# Mutating a minibinder against YceD

The target was large ribosomal RNA subunit accumulation protein YceD, from Gammaproteobacteria.

Target sequence: MLDQLPELIDPVVFAERRSHIVGRLGLQRLGRLSDFLFDKEGELQVDLQFYKEGKVPIIEGRIEGNLTLTCQSCMQALAWPVNKAVKIGMVQTIEQADRLEEDFEPMMVADNKMSLPAIIEDEVIISLPDYPRHASACFQSTSTEKLPEPQIEEQEPDNPFSVLAKLKITGDQ

Starting binder sequence: GRRERILRAIAELDAQFQRFVAIIERRWRAAGGTGPAEIIMKKRIRRAEPLYRREKAELEALLQ

The predicted pose of the binder on its target:
């Protein structure tokens, strides 16, 4: 489980040096994210450029990978691609946050050490859905509104409401 | 005068903090307004609150 990314960074130093971090981060190392995962196999590809905008350290780049989430409808594996743009301004005052360009999300930093995996994990959590579920596949065999009838092998075509429901849809005039 | 400038600085700080929160909330909505994203939004706002309160208290002390 060797992580190739630095664990702790000084954002001011990294920005001053214009550091470019390219590496992989195993999903097994991301404890908060693991609560959403069907399995913890795999890794994220991280490509982050540090630089300064005025006096503010900036992180800009991209996180890519494939997660396997637990579908909340069927409880089976759900593939979830991650392709998250990162644009963060690491600010120390409310005034700095206010001056930051609109494209960048302000992040208040209190000291000169921060966890790079934690920042990456935050950005991935932001990309997660509320309710991981297959599109209509888990329900798909029926699409939810399927007529109770043709599933009605017993010939419920005598049900006038089935027919009327069809007519009602076209007759909402 | 001096008191007036301090009151304006307090008002500006309040407005700046409100804009900070609005930026974070806008990013949350752009991410779909999801529960997972809300967790991160709240974390980022909570990190800023003590600093905002400290800066405000310092300005308020100058009125006394």
């Amino acid at each position: 489980m060797l992580d190739q990314l630095p664990e702790l960074i000084d954002p001011v130093v990294f920005a001053e040096r214009r550091s470019h971090i390219v590496g992989r981060l195993g999903l097994q190392r991301l404890g908060r994210l693991s609560d959403f995962l069907f399995d913890k196999e795999g890794e994220l590809q991280v490509d982050l450029q540090f630089y300064k905008e005025g006096k503010v350290p900036i992180i800009e780049g991209r996180i890519e990978g494939n997660l396997t989430l637990t579908c909340q409808s069927c409880m089976q594996a759900l593939a979830w691609p991650v392709n998250k743009a990162v644009k963060i301004g690491m600010v120390q005052t409310i005034e700095q946050a206010d001056r930051l360009e609109e494209d960048f999300e302000p992040m208040m930093v209190a000291d000169n050490k921060m966890s790079l995996p934690a920042i990456i994990e935050d950005e991935v959590i932001i990309s997660l859905p509320d309710y991981p579920r297959h599109a209509s596949a888990c329900f798909q065999s029926t699409s939810t509104e399927k007529l109770p009838e043709p599933q009605i092998e017993e010939q419920e075509p005598d049900n006038p409401f089935s027919v009327l429901a069809k007519l009602k849809i076209t007759g909402d005039q | 005068g001096r008191r007036e400038r301090i009151l304006r600085a307090i008002a500006e700080l309040d407005a700046q903090f409100q804009r900070f929160v609005a930026i974070i909330e806008r990013r949350w909505r752009a991410a779909g307004g999801t529960g997972p994203a809300e967790i991160i939004m709240k974390k980022r706002i909570r990190r800023a609150e003590p600093l905002y309160r400290r800066e405000k208290a310092e300005l308020e002390a100058l009125l006394q």

All structures and effects on binding described here were predicted by a model, not measured in a laboratory.

## The Ile94 patch and the binder's loop

The first variant was F17Y/I24E/Y52A. Binder Phe17 and Tyr52 had both rested against target Ile94, while binder Ile24 grazed target Glu105 and Pro106. Computed binding went down sharply from the start, and the binder could not be placed reliably. Stripping a ring from a hydrophobic cluster while adding polar groups may have been responsible.

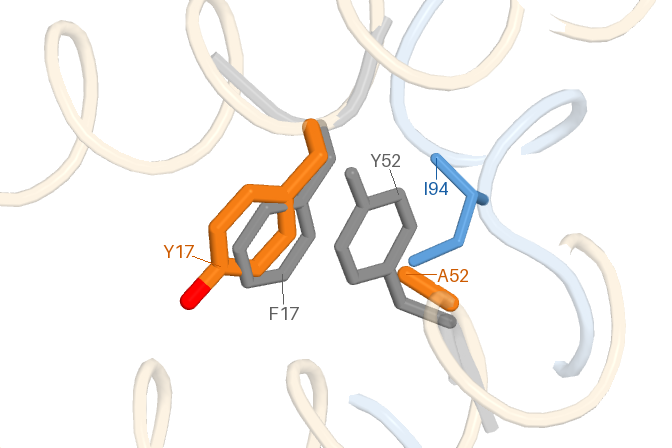
F17Y and Y52A are overlaid on the earlier pose beside target Ile94, with old side chains gray, new ones orange and target residues blue. Throughout, dashed lines are the polar contacts of just the one model drawn; a bond that most other predictions lack is treated as absent in the text.

T34I/Y52R changed the binder's loop residue Thr34, which touched target Asp130, and the ring covering target Ile94. It ranked far below the incumbent, still the starting design. No dependable pose emerged, but a charged arginine plausibly made a poor partner for isoleucine.

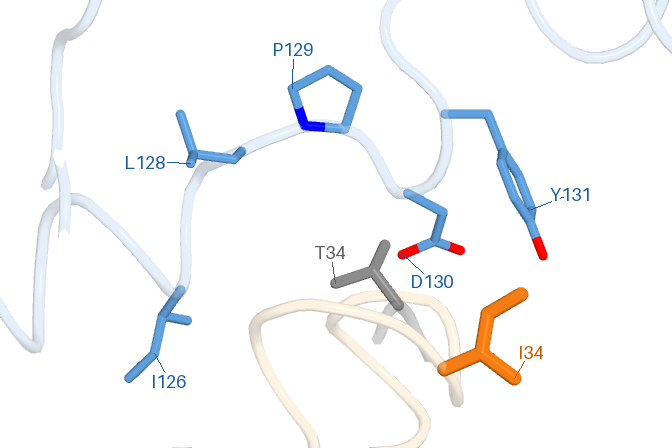
T34I is shown near target Leu128, Pro129 and Asp130.

On the first helix, L13W/Q16Y replaced a leucine lying against target Ile94 and a glutamine against target Glu95 and Asp98. The pair was predicted to diminish binding greatly. The docking became uncertain, perhaps because two large rings did not fit.

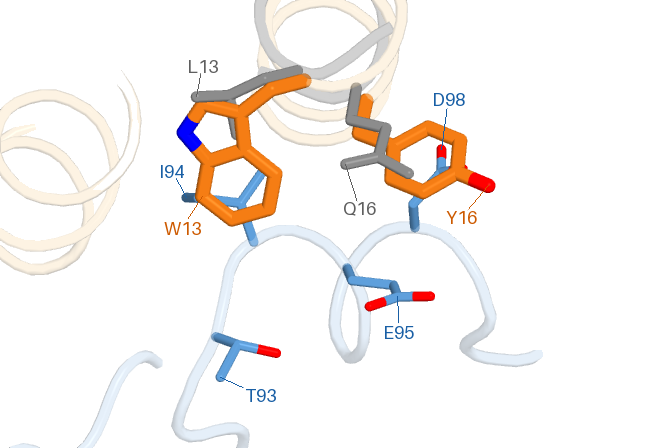
L13W and Q16Y are superimposed on the earlier pose near target Ile94, Glu95 and Asp98.

## The second helix and the Ile126 surface

In A37L/A48M/E55Y, the original alanines had met target Ile126 and Met108, respectively, and the glutamate had brushed target Thr93 and Ile94. This variant underperformed badly in silico and had no convincing placement. Every side chain grew, suggesting crowding, although no single mutation could be blamed.

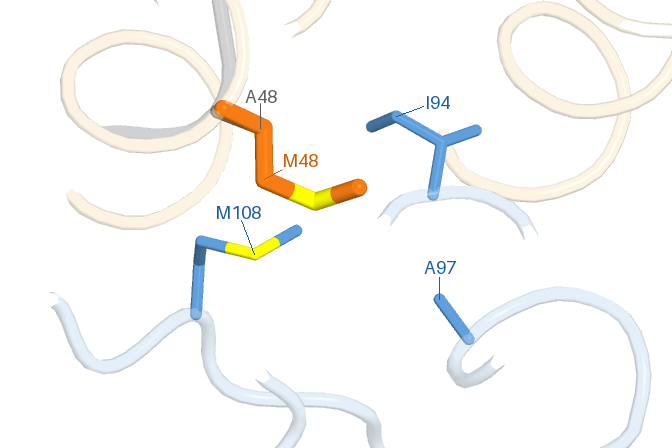
A48M is overlaid on the earlier pose beside target Ile94, Ala97 and Met108.

F17W/T34Y/I40A altered the binder's contacts with target Ile94 and Asp130, along with binder Ile40, which nestled against target Asp122, Ile125 and Ile126. The variant was predicted to bind far worse. Binder Trp17 and Tyr34 kept their predecessors' partners, but Ala40 only just reached target Asp122. Lost hydrophobic packing at position 40 was the likeliest cause.

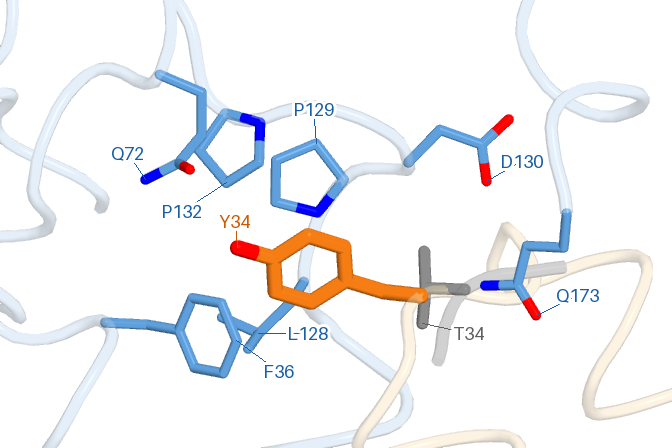
T34Y appears near target Pro129 and Asp130, with the old binder laid onto the new pose.

R19H/I40Y/E55W replaced that same isoleucine, an arginine salt-bridged to target Asp98, and the glutamate skimming target Thr93 and Ile94. Computed binding fell steeply, leaving no trustworthy complex. Tyrosine may have been too bulky for the site, and histidine, usually neutral, is a weak substitute in an ion pair.

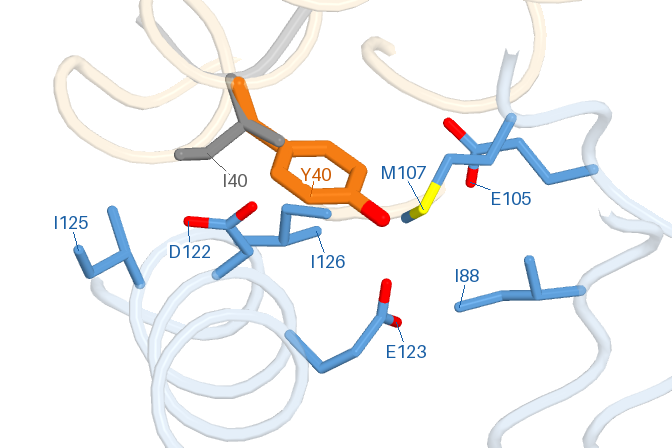
I40Y is superimposed on the earlier pose among target Asp122, Ile125 and Ile126.

## Around Pro106 and the neighboring loop

F20D/K43E introduced two acids. Binder Phe20 had covered target Ala97, Pro106 and Met108, while binder Lys43 paired with target Asp122, close to target Arg32. The variant ranked far lower, and its position was unresolved. Probably one carboxylate disfavored the nonpolar patch and the other repelled the target aspartate.

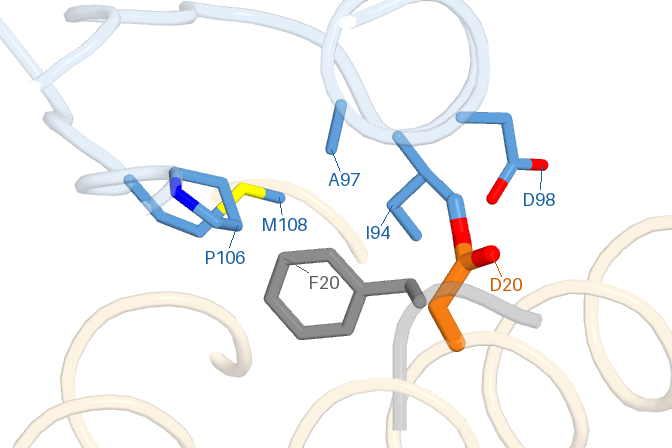
F20D is shown with target Ala97, Pro106 and Met108.

I23R/R47E exchanged an isoleucine that scarcely reached target Pro106 and an arginine that lay against target Met108, hydrogen-bonding to its backbone. Computed binding went up, and this variant became the incumbent. Binder Arg23 hydrogen-bonded to the backbone of target Ala97, Leu100, Glu101 and Phe104, whereas binder Glu47 kept little contact. Elsewhere, binder Arg26 gained a salt bridge to target Glu102, and binder Glu55 a hydrogen bond to the target's Ile94 backbone. Arginine can donate to several carbonyls at once, which likely outweighed the loss at position 47.

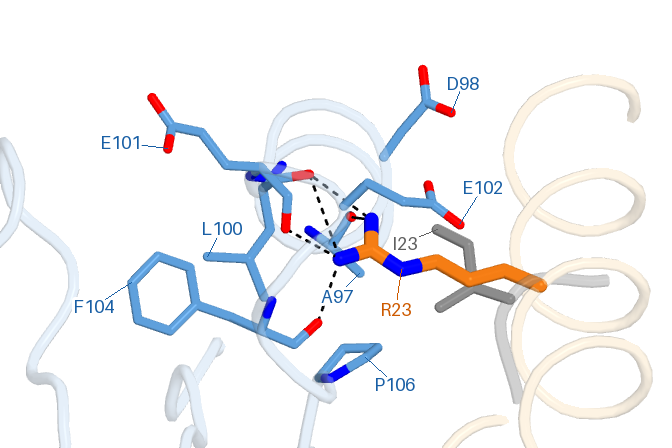
I23R is shown beside target Ala97, Leu100, Glu101 and Phe104.

On that background, R26Y/I40R/A48Y changed the partner of target Glu102, the isoleucine on target Ile125 and Ile126, and the alanine on target Met108. Predicted binding was much worse, with no credible pose. A charge on a largely hydrophobic surface and a ring in an alanine's space could each have contributed.

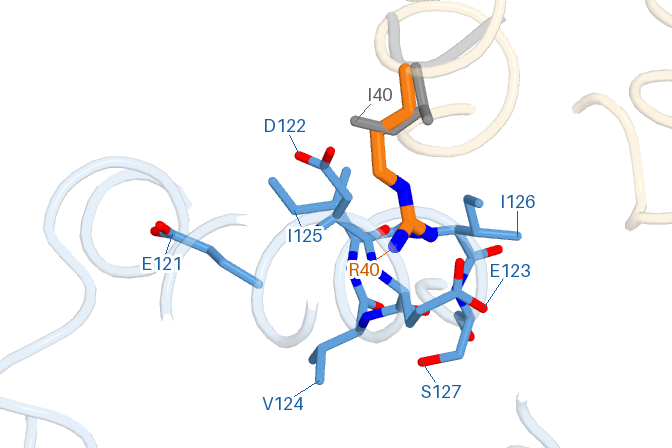
I40R is overlaid on the earlier pose near target Asp122, Ile125 and Ile126.

R23Y/R26D removed the arginines holding the target loop's backbone and its Glu102 side chain. It underperformed the incumbent in silico. Binder Tyr23 touched target Pro106 and hydrogen-bonded to target Glu105, while binder Asp26 found no lasting partner. The new contacts apparently could not replace the grip on the loop.

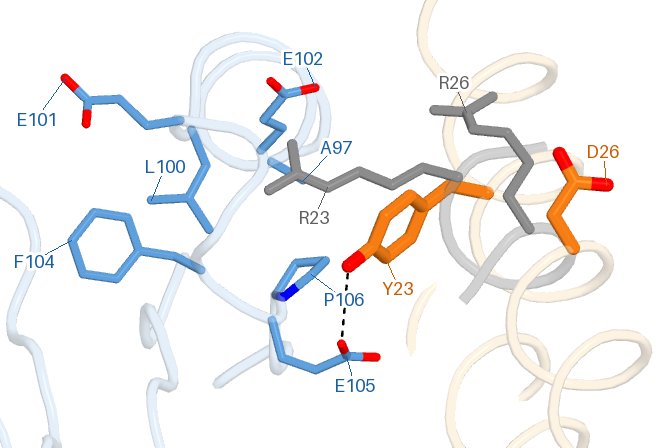
R23Y and R26D appear with target Glu102, Glu105 and Pro106.

Across on the second helix, A37M/K43H replaced the alanine against target Ile126 and the lysine paired with target Asp122. The variant ranked lower. Binder Met37 retained the alanine's contact, but His43 made no steady one, so the missing salt bridge was a reasonable explanation.

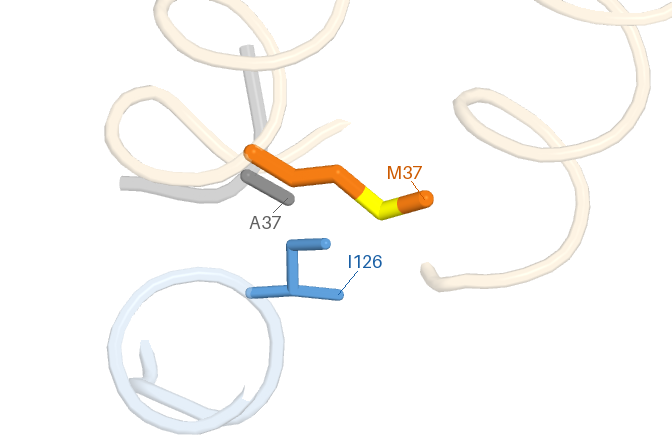
A37M is shown against target Ile126.

R19E/R23I reversed the charge paired with target Asp98 and returned the loop-binding arginine to isoleucine. These mutations were predicted to diminish binding. Binder Glu19 now faced a like charge, and Ile23 only brushed target Asp98 and Pro106. Repulsion and lost backbone hydrogen bonds probably both mattered.

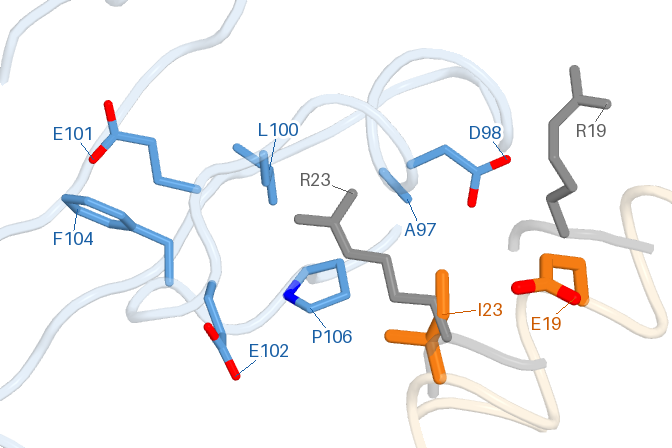
R19E and R23I are shown near target Asp98, Leu100 and Pro106.

## The Ile94 helix and the Glu105 strand

In I39L/Y52G, binder Ile39 had been in marginal contact with target Phe36, and binder Tyr52 had leaned on target Ile94. Computed binding went down. Binder Leu39 remained peripheral, Gly52 hardly reached the target, and Leu51 lost contact with target Thr93. Glycine likely cost both packing and helix stability.

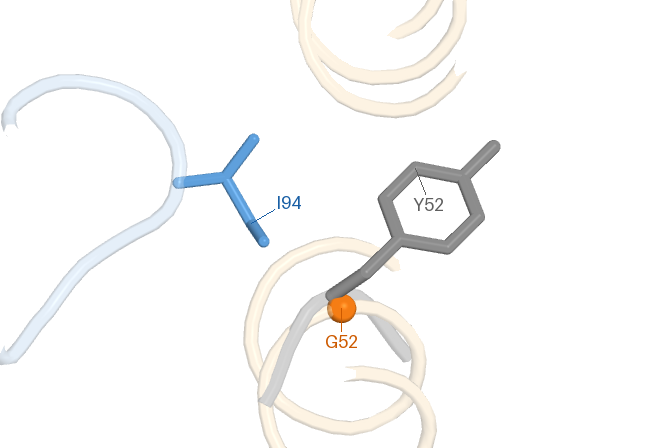
Y52G is shown beside target Ile94.

Q16K/R44Y/L51V involved both helices. Binder Gln16 had touched target Glu95 and Asp98, and binder Leu51 target Thr93 and Met108. In the incumbent, binder Arg44 lay on target Met107 and formed salt bridges with target Glu105 and Asp122. The variant outperformed the incumbent in silico and took its place. Binder Lys16 paired with target Glu95, while binder Tyr44 and Val51 stayed on target Met107 and Met108, respectively. Binder Arg27 picked up a salt bridge to target Glu105. Better charge pairing may have helped, but the mutations were not tested separately.

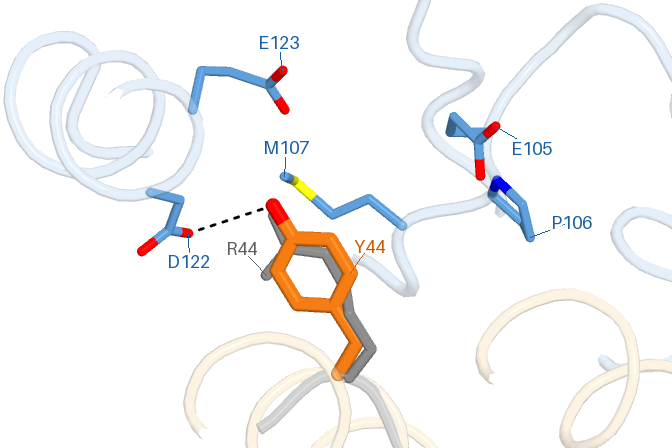
R44Y appears among target Glu105, Met107 and Asp122.

K16S/A37L then changed the lysine paired with target Glu95 and the alanine on target Ile126. Computed binding was essentially unchanged, so the incumbent stayed. The pose shifted, with binder Ser16 hydrogen-bonding to target Asp98 and binder Leu37 resting on target Ile126. New contacts may have offset the lost salt bridge.

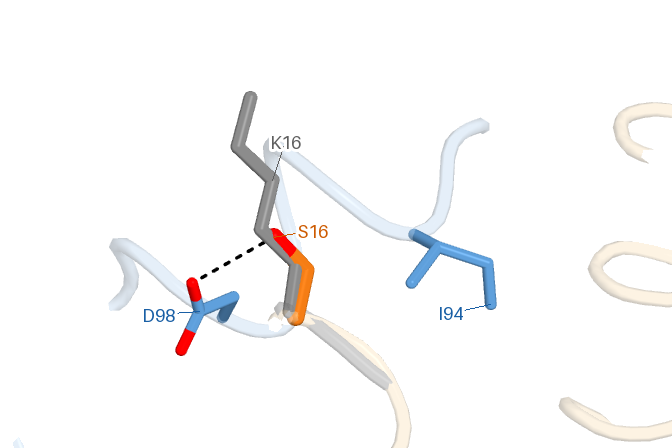
K16S is shown near target Ile94 and Asp98, with the old binder laid onto the new pose.

R23A/I40L/Y52F altered the arginine bonded to the target loop, the isoleucine on target Asp122, Ile125 and Ile126, and the ring on target Ile94. It was predicted to bind worse. Binder Leu40 and Phe52 preserved those contacts, whereas Ala23 touched only target Pro106, again pointing to the lost backbone hydrogen bonds.

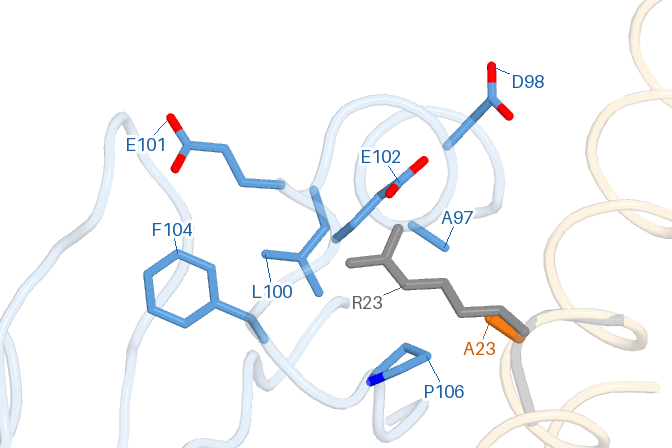
R23A is shown with target Ala97, Leu100, Phe104 and Pro106.

In R27M/A31G, binder Arg27 had formed salt bridges with target Glu105 and Glu123 while lying near target Lys84, and binder Ala31 had grazed target Ile126. The variant ranked about level with the incumbent and was not kept. Binder Met27 settled against target Glu105 and Pro106, binder Tyr44 gained a hydrogen bond to that glutamate, and binder Gly31 had no stable contact. These gains, with relief from like-charge repulsion, perhaps balanced the lost ion pairs.

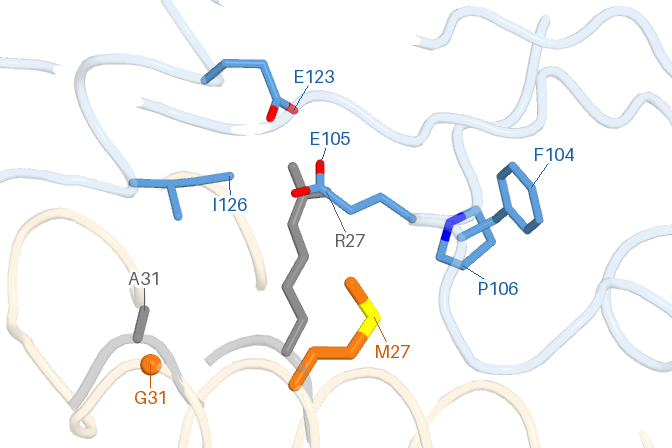
R27M and A31G appear near target Glu105, Pro106, Glu123 and Ile126.

## The whole interface

The best design carried I23R/R47E and Q16K/R44Y/L51V, and was predicted to bind far better than the start.

Final binder sequence: GRRERILRAIAELDAKFQRFVARIERRWRAAGGTGPAEIIMKKYIREAEPVYRREKAELEALLQ

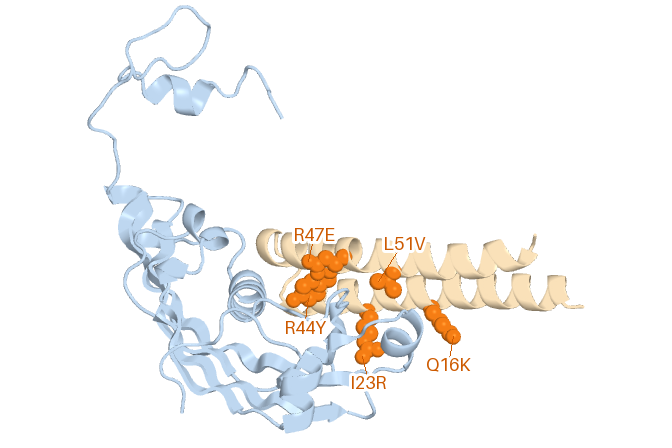
The final complex shows the target in pale blue and the binder in pale orange, with side chains that differ from the start as orange spheres.

The predictions favored a hydrophobic footprint: binder Leu13, Phe17 and Tyr52 around target Ile94, binder Phe20 over target Ala97 and Pro106, and a medium aliphatic side chain at binder position 40 against target Ile125 and Ile126. Around it they favored positive residues, especially binder Arg23 for the target loop's backbone, with binder Arg19, Arg26 and Lys43 facing target Asp98, Glu102 and Asp122. Binder positions 16, 27 and 37 appeared more permissive.

Because mutations always came in groups, these preferences remain inferences. The predictions argued against acids at binder positions 19, 20, 26 and 43, shrinking position 40 or 52 or making either charged, and adding bulk at positions 13, 40 and 48.